# Nanobody variants against a Flavobacterium DUF4136 protein

The starting design was a 116-residue nanobody (VHH) modelled against a mostly helical surface of a DUF4136 domain-containing protein from Flavobacterium.

Target sequence: MKNFLISMLAVLTLSCTNDFTREDSISNFKKKNAHTKKNAGLNPENTANAYDITGKIHNDLLDTYLSGNFTDHTINAVSSKIDSISFLHSDFQNLPSYYPANFQEIQEMVDSPEIQLEQIIANSSMSMASKNCLSEFMSSAALWQNSDYEAVHPSIISFEAIVTNNQQFTAEEKRIILTSSAITRYSLYYASKRKDKDWETSVGNRVGAVQGALSNSATAVTRSLLAGILSRNTTE

Starting nanobody: QLQLVESGGGLVQAGGSMRLSCAASGTIDLDVAGWHRQAPGKQRELVAKIFEDYTDYDDSVKGRFTISRDNTKNTVYLQMNSLKVEDTAVYYCAAPDENRNKKGYWGQGTQVTVSS

In silico complex, binder last:
């Protein structure tokens, strides 16, 4: 069992707010909020996140890909299948046009995902506060991937409300963070509910989401799928 | 010059059956194809899709509709059984453009009207 690392969610909250609260609220939060909700919260939806649809699209496309049992695992073949699957998705077609992946960049995300995540956030044009906020969320997600989704869901919803209500973040910064968190939330849900599909969220899946979100929501979906699927294949 | 052409739509009684066809011209590859529909005042929705040997359906048509492909005719079909009034829509065939962009090829649509 992971020790209740006091800092994960509470630090996340502090990094994403304009005004810091006491250290005692951090301590209380981590100790009291490590329990599981038993029902009602089983779906991953958060209608308060304006970018929630991107997470839903991610899971719809992922489910189609995994159900197809495709055997060609090369980056070209995976990318081609994702493009074709995306084309046939009505909600995806309503998103802005996405940018094609650079396969060298994707391979780097798969090979060195933690380094790439750090560099992609650091090199972005976001404010330092937004970079810290996103980085802390991604650190929390790495721990959450080993937990039951029901236990994690309230923490992600709370994070998204904090980001949504932050008056110092620009609209673009909110879009990047909330798109990334929506995809992460839905990916965690899929992994928890579809054990038969052998999907595990990965740092690669999250790096792809962040890198794509710097452009737009459609790019976030396709990059997270490409990097995530390729990362899954390399664990063998 | 490259295009998808739908046919087979029309008027049908509720409970009836109808088969739509989507013929691809030129070198369009139908290994990946889908049928969409758009009812008046609603957004276009995917109804059925085919990816090589994998098929899947919207829940509203599962068990009633079947997508299939005939490679010798370069044609994709939608067999619609047990039709309901709520199936009334313009039906579109679509296939991706694997070589150029993400907009793909769309047919002009064929009207299906289900009367009670």
């Amino acid at each position: 069992m992971k020790n209740f690392l006091i800092s994960m969610l509470a630090v996340l909250t502090l990094s994403c707010t304009n005004d810091f609260t006491r250290e005692d609220s951090i301590s209380n939060f981590k100790k009291k909020n490590a329990h599981t909700k038993k029902n009602a919260g089983l779906n991953p939806e958060n209608t308060a996140n304006a970018y929630d649809i991107t997470g839903k699209i991610h899971n719809d496309l992922l489910d189609t890909y995994l159900s197809g049992n495709f055997t060609d695992h090369t980056i070209n073949a995976v990318s081609s299948k994702i493009d074709s699957i995306s084309f046939l998705h009505s909600d995806f077609q309503n998103l802005p046009s996405y940018y094609p992946a650079n396969f060298q960049e994707i391979q780097e995300m798969v090979d060195s995902p933690e380094i790439q995540l750090e560099q992609i956030i650091a090199n972005s044009s976001m404010s330092m506060a937004s970079k810290n906020c996103l980085s802390e969320f991604m650190s929390s997600a790495a721990l959450w991937q080993n937990s039951d989704y029901e236990a994690v869901h309230p923490s992600i919803i709370s994070f998204e409300a904090i980001v949504t209500n932050n008056q110092q973040f620009t609209a673009e910064e909110k879009r990047i963070i909330l798109t990334s968190s929506a995809i992460t939330r839905y990916s965690l849900y899929y992994a928890s509910k579809r054990k038969d599909k052998d999907w595990e969220t990965s740092v690669g899946n999250r790096v792809g989401a962040v890198q794509g979100a710097l452009s737009n929501s459609a790019t976030a979906v396709t990059r997270s799928l490409l990097a995530g699927i390729l990362s899954r294949n390399t664990t063998e | 010059q490259l295009q998808l052409v739908e046919s087979g739509g029309g008027l049908v009684q509720a409970g009836g059956s109808m088969r739509l066809s989507c013929a691809a011209s030129g070198t369009i590859d139908l290994d990946v194809a889908g049928w969409h529909r758009q009812a008046p005042g609603k957004q276009r929705e995917l109804v059925a899709k085919i990816f090589e040997d994998y098929t899947d359906y919207d829940d509203s048509v599962k068990g009633r509709f079947t997508i299939s492909r005939d490679n010798t005719k370069n044609t994709v079909y939608l067999q619609m059984n047990s039709l309901k009034v709520e199936d009334t829509a313009v039906y579109y065939c679509a296939a991706p453009d694997e070589n150029r962009n993400k907009k793909g090829y769309w047919g002009q649509g064929t009207q299906v009207t289900v009367s009670s």

Residues are numbered sequentially along each chain, not by an antibody scheme. All structures were computed, and every outcome is a prediction from scoring a modelled interface, not a measurement.

In the nanobody's CDR2, Phe51 lay in a largely hydrophobic patch with Tyr54 nearby, Lys49 hydrogen-bonded to target Thr64, and Glu52 formed a salt bridge with target Lys81. Val32 of CDR1 rested on target Ser84 and Leu88. Ala94 and Pro96 of CDR3 joined framework Trp106 around target Phe87, while Lys102 reached target Tyr98. Framework Leu46 made a backbone hydrogen bond to target Ser90.

## The CDR2 aromatics

Tyr54Arg replaced a ring that lay against Ser67 and Gly68 on a target helix. The variant came out far behind the start in the prediction. It could not be placed reliably, so its contacts are unknown; a flexible, charged chain may be a poor substitute for a flat ring over such small residues.

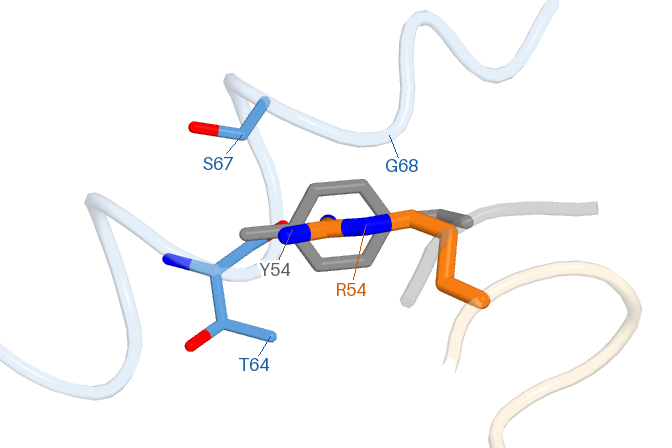
Tyr54Arg beside target Thr64, Ser67 and Gly68, with the old side chain gray, the new one orange and target residues blue. Throughout, dashed lines are the polar contacts of just the one model drawn; the text follows the consensus of the predictions, so the two can differ.

Phe51Asn put a small amide where the ring had touched target Thr64, Phe70, Ile85 and Leu88. This mutation was expected to reduce affinity. No dependable binding geometry emerged, but a polar group probably suited this mostly nonpolar patch badly.

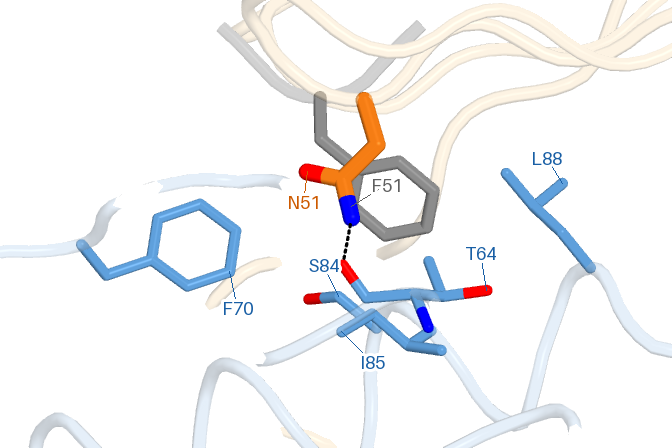
Phe51Asn with target Thr64, Phe70, Ile85 and Leu88.

## CDR3 along the target helix

Asn101Pro changed a CDR3 residue that had no consistent contact with the target. The modelled interface improved greatly, and this variant became the parent, the design on which further mutations were made and judged. Pro101 rested on target Asp83, and framework His36 gained a hydrogen bond to the backbone of target Leu88, although Ala94 eased away from target Phe87. Proline restricts the backbone and may have held the loop in a favorable shape.

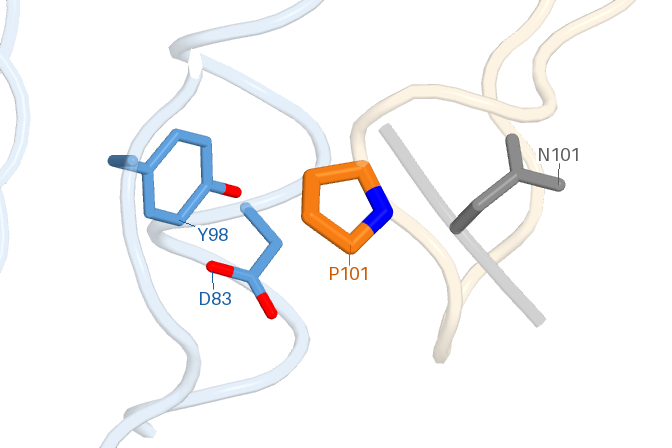
Asn101Pro near target Asp83 and Tyr98, with the old binder superimposed on the new pose.

Ala94Pro placed a proline at the base of CDR3, where alanine only grazed target Phe87 and Leu88. The modelled interaction became much weaker. Pro94 met target Phe87, but Tyr54 lost a contact it made with target Thr64 in the parent. Lacking a backbone NH, proline may have distorted the strand leading into the loop.

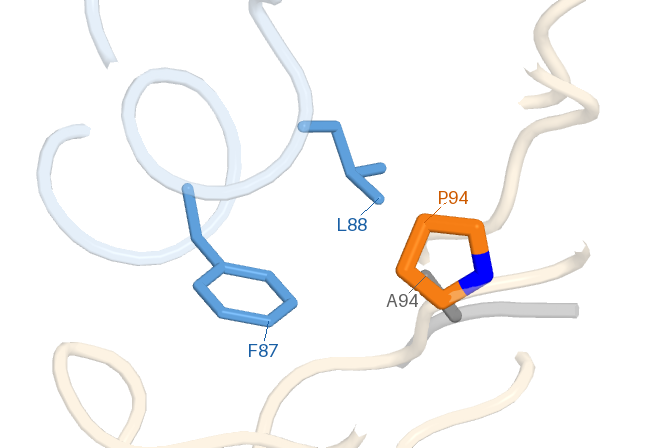
Ala94Pro beside target Phe87 and Leu88.

## The CDR2 edge

Tyr54Trp enlarged the ring that, in the parent, lay on target Thr64 and Ser67. The prediction was essentially unchanged, and tyrosine was retained. Tryptophan kept both contacts and added target Gly68. Elsewhere, Pro101 reached target Ser84 and Lys102 reached target Asp83, while Val32 left target Leu88, so gains and losses may have cancelled.

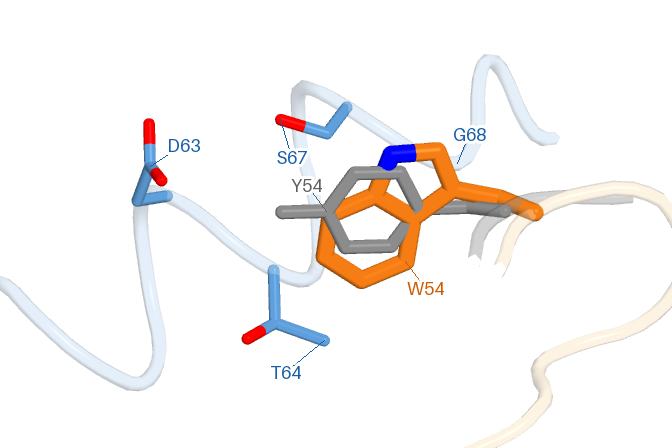
Tyr54Trp with target Asp63, Thr64, Ser67 and Gly68.

Tyr54Met exchanged the same ring on target Thr64 and Ser67 for a flexible, nonpolar chain. This variant was inferior by the score. Methionine held only Ser67 of that pair, though Pro101 gained target Ser84. Together, the substitutions at position 54 suggested that this stretch of helix preferred a broad aromatic face.

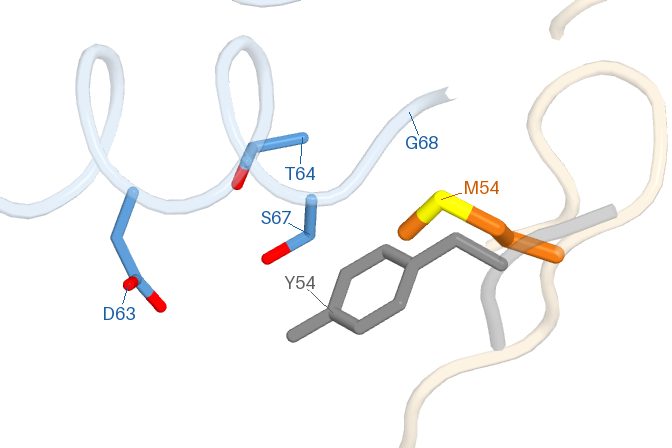
Tyr54Met with target Asp63, Thr64, Ser67 and Gly68.

## CDR3 and its CDR1 neighbor

Pro101Gln replaced the proline resting on target Asp83 with a longer polar residue. The modelled interface deteriorated. Gln101 touched target Tyr98 and Pro100, Lys102 reached target Phe92 and Gln93, and Tyr54 reached target Gly68, but Leu46 lost its backbone hydrogen bond to target Ser90. Both amides tried at position 101 trailed proline, suggesting that loop shape mattered more than added contacts.

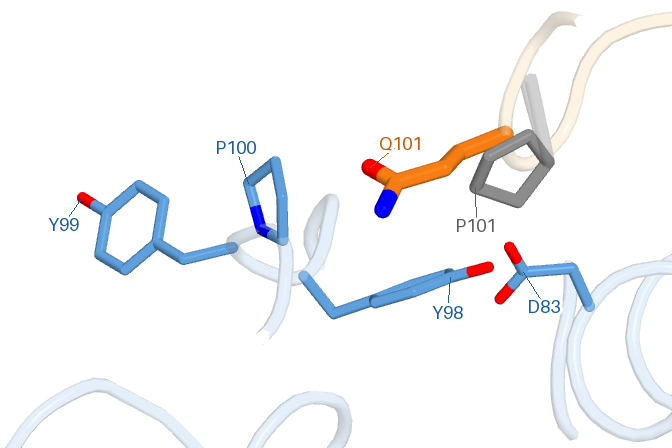
Pro101Gln among target Asp83, Tyr98, Tyr99 and Pro100.

Ala33Ile added bulk at a CDR1 position in marginal contact with target Leu88. A large reduction in affinity was predicted. Isoleucine engaged that leucine no better, and although Ala94 regained target Phe87, His36 lost both its packing and its hydrogen bond with target Leu88. The branched side chain probably disturbed the fit nearby.

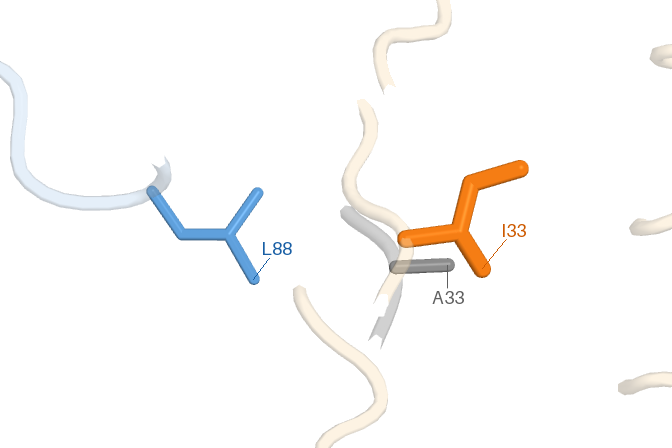
Ala33Ile next to target Leu88.

Ala94Leu lengthened the side chain that skimmed target Phe87 and Leu88. It came out behind the parent in the prediction. Leucine lay against both residues, but the packing of His36 shifted from target Leu88 to Ser90. Since proline also fared poorly here, the site seemed to have little room for more than alanine.

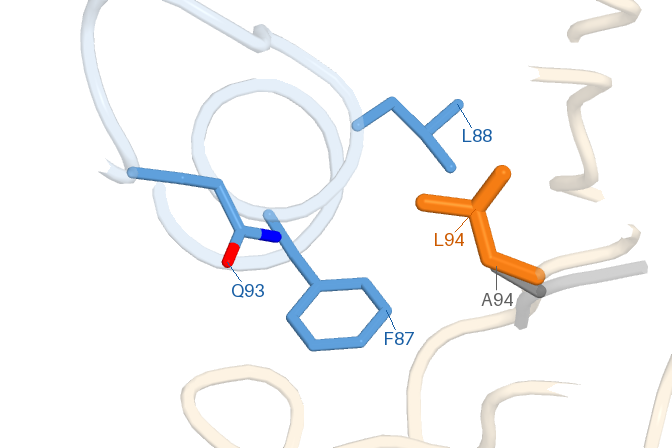
Ala94Leu with target Phe87, Leu88 and Gln93.

Gly104Ser gave a side chain to a CDR3 glycine that lightly brushed target Phe87. The variant was far inferior by the score. Its placement was too uncertain to read contacts from; the loop may have needed glycine's small size or its unusual backbone angles.

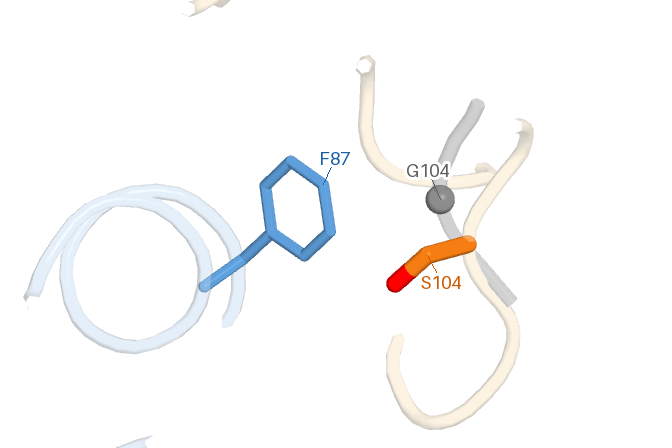
Gly104Ser next to target Phe87.

Lys102Gly removed a long, charged side chain that made only glancing contact with target Ser97 and Tyr98 in the parent. The mutation was expected to enhance affinity, and Asn101Pro+Lys102Gly became the parent. Gly102 formed a backbone hydrogen bond to target Tyr98, and Tyr54 gained contact with target Gly68. Glycine's freedom probably let the main chain approach the target loop.

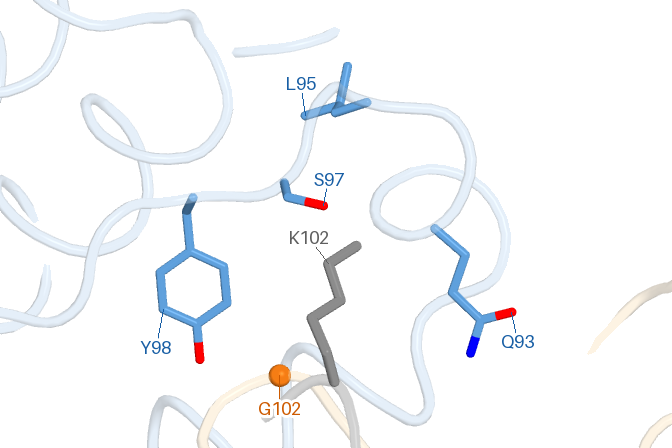
Lys102Gly near target Gln93, Leu95, Ser97 and Tyr98.

Tyr105Ala removed a CDR3 ring that scarcely reached target Phe87. The modelled interface deteriorated sharply. Alanine was similarly peripheral, so direct contact did not explain the result. Phe51 gained target Lys81 and Ala94 gained target Phe87, but His36 lost its packing and hydrogen bond with target Leu88, and Leu46 lost its bond to target Ser90. The tyrosine may have braced CDR3 and thereby helped seat the framework.

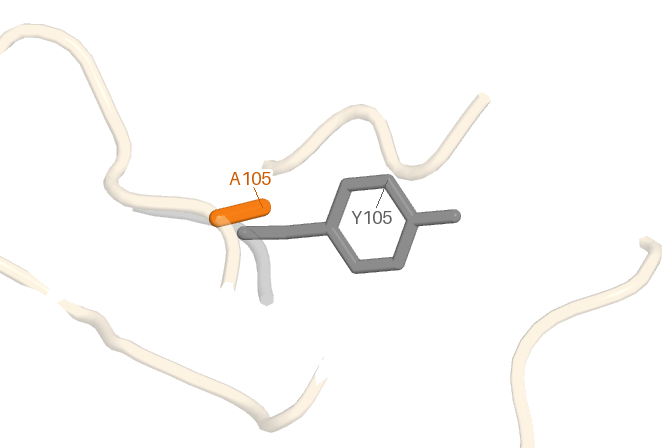
Tyr105Ala, with no target residue close enough to be drawn.

## The CDR2 face

Phe51Val put a smaller hydrophobic residue in place of the ring on target Thr64, Phe70, Ile85 and Leu88. The modelled interaction got stronger, and the mutation joined Asn101Pro+Lys102Gly in the parent. Valine kept only target Phe70 and Ile85, so the contacts alone did not account for the gain. Given the earlier result with asparagine, the patch appeared to need nonpolar character, with a compact group perhaps fitting more easily than a ring.

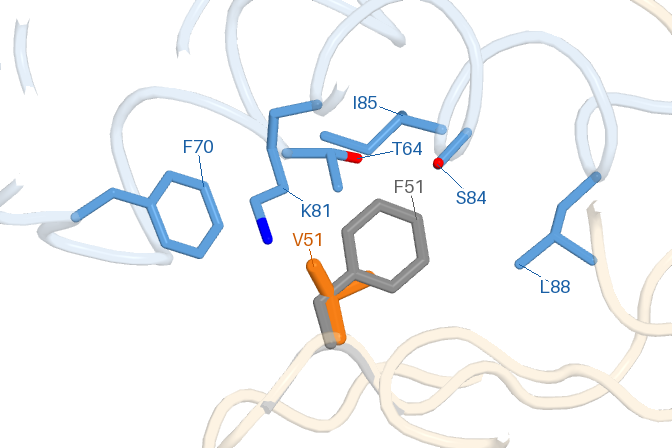
Phe51Val with target Thr64, Phe70, Ile85 and Leu88.

Asp56Glu extended an acidic CDR2 residue that had no persistent partner on the target. The variant was level with the parent by the score and was not kept. Glu56 hydrogen-bonded to target Thr64 but also approached target Asp63, where repulsion between like charges may have offset the new bond.

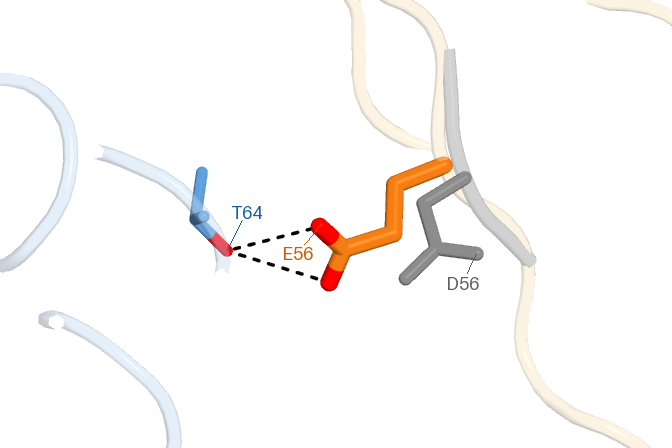
Asp56Glu next to target Thr64.

## CDR1 and CDR3 over the target helix

Val32Ile slightly enlarged the CDR1 side chain resting on target Ser84 and Leu88. Predicted affinity stayed about the same, and the parent was retained. Isoleucine touched the same residues, while Tyr54 lost target Gly68. The extra carbon apparently found nothing useful to fill.

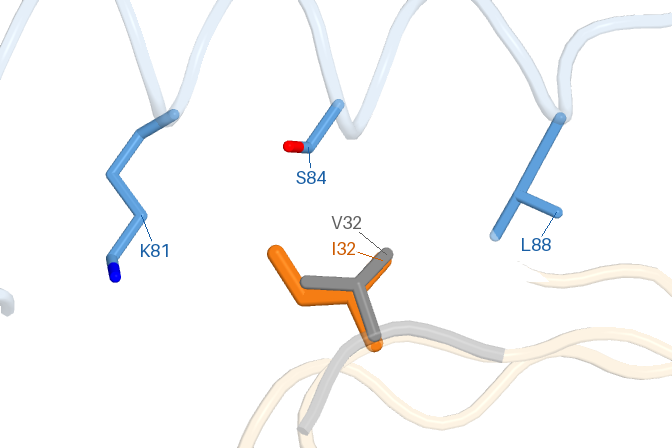
Val32Ile with target Lys81, Ser84 and Leu88.

Val32Ala trimmed that same valine on target Ser84 and Leu88. The modelled interface neither improved nor deteriorated appreciably, so valine stayed. Alanine hardly reached either residue and Trp106 lost target Gln93, while Val51 and Glu52 settled against target Lys81. Position 32 seemed tolerant of size, perhaps because neighboring contacts could adjust.

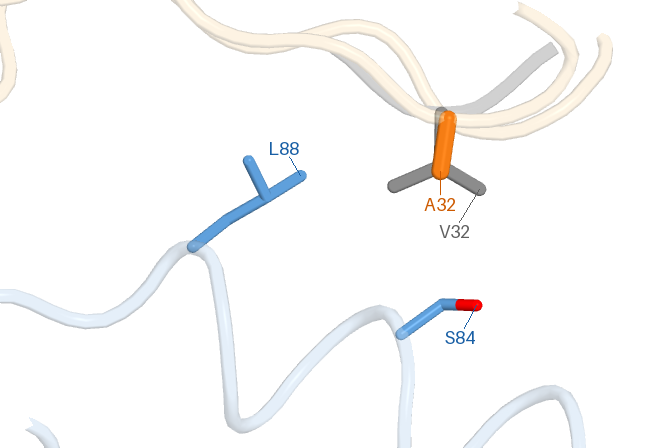
Val32Ala with target Ser84 and Leu88.

Lys103Arg swapped one positive side chain for another at a CDR3 position on the fringe of target Phe87. The prediction showed no clear difference, and the mutation was not carried forward. Arginine remained just as peripheral, consistent with a conservative change at a lightly engaged site.

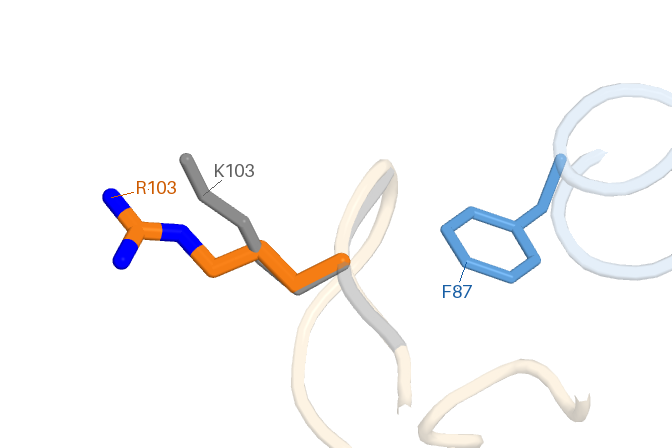
Lys103Arg next to target Phe87.

## The interface as a whole

The best design was Phe51Val+Asn101Pro+Lys102Gly. It came out far ahead of the start in the prediction, and its interface was modelled with confidence.

Final nanobody: QLQLVESGGGLVQAGGSMRLSCAASGTIDLDVAGWHRQAPGKQRELVAKIVEDYTDYDDSVKGRFTISRDNTKNTVYLQMNSLKVEDTAVYYCAAPDENRPGKGYWGQGTQVTVSS

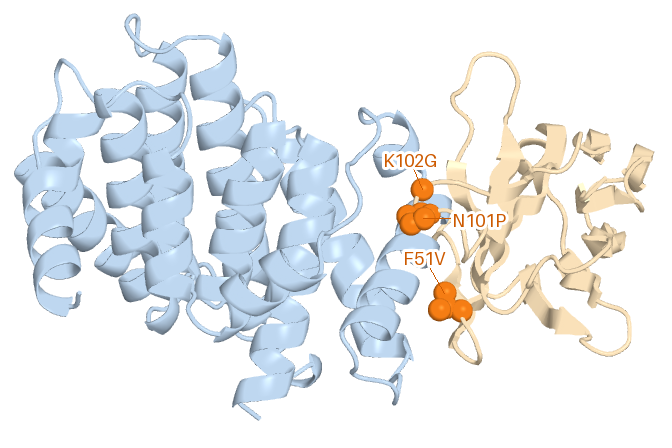
The final complex, with the target pale blue, the binder pale orange and the side chains that differ from the start as orange spheres.

The predictions favored a binder that covered the target's hydrophobic Phe70, Ile85, Phe87 and Leu88 without crowding them. In CDR2, this meant a compact nonpolar residue at 51 and an aromatic ring at 54, accompanied by Lys49 bonding to target Thr64 and Glu52 pairing with target Lys81. In CDR3, it meant proline at 101 against target Asp83 and Pro100, followed by glycine at 102 bonding to target Tyr98.

Pro96 and Trp106 covered target Phe87, while framework His36 and Leu46 engaged target Leu88, Ser90 and Gln93. These binder residues, like Lys49 and Glu52, were never varied, but every variant that lost a His36 or Leu46 contact fell behind.

The predictions also favored keeping alanine at 33 and 94, glycine at 104 and tyrosine at 105, despite their minimal contact with the target, and they tolerated the conservative changes at 32, 56 and 103. They disfavored a polar amide at 51, nonaromatic chains at 54, added bulk at 33, 94 or 104, and removal of the ring at 105.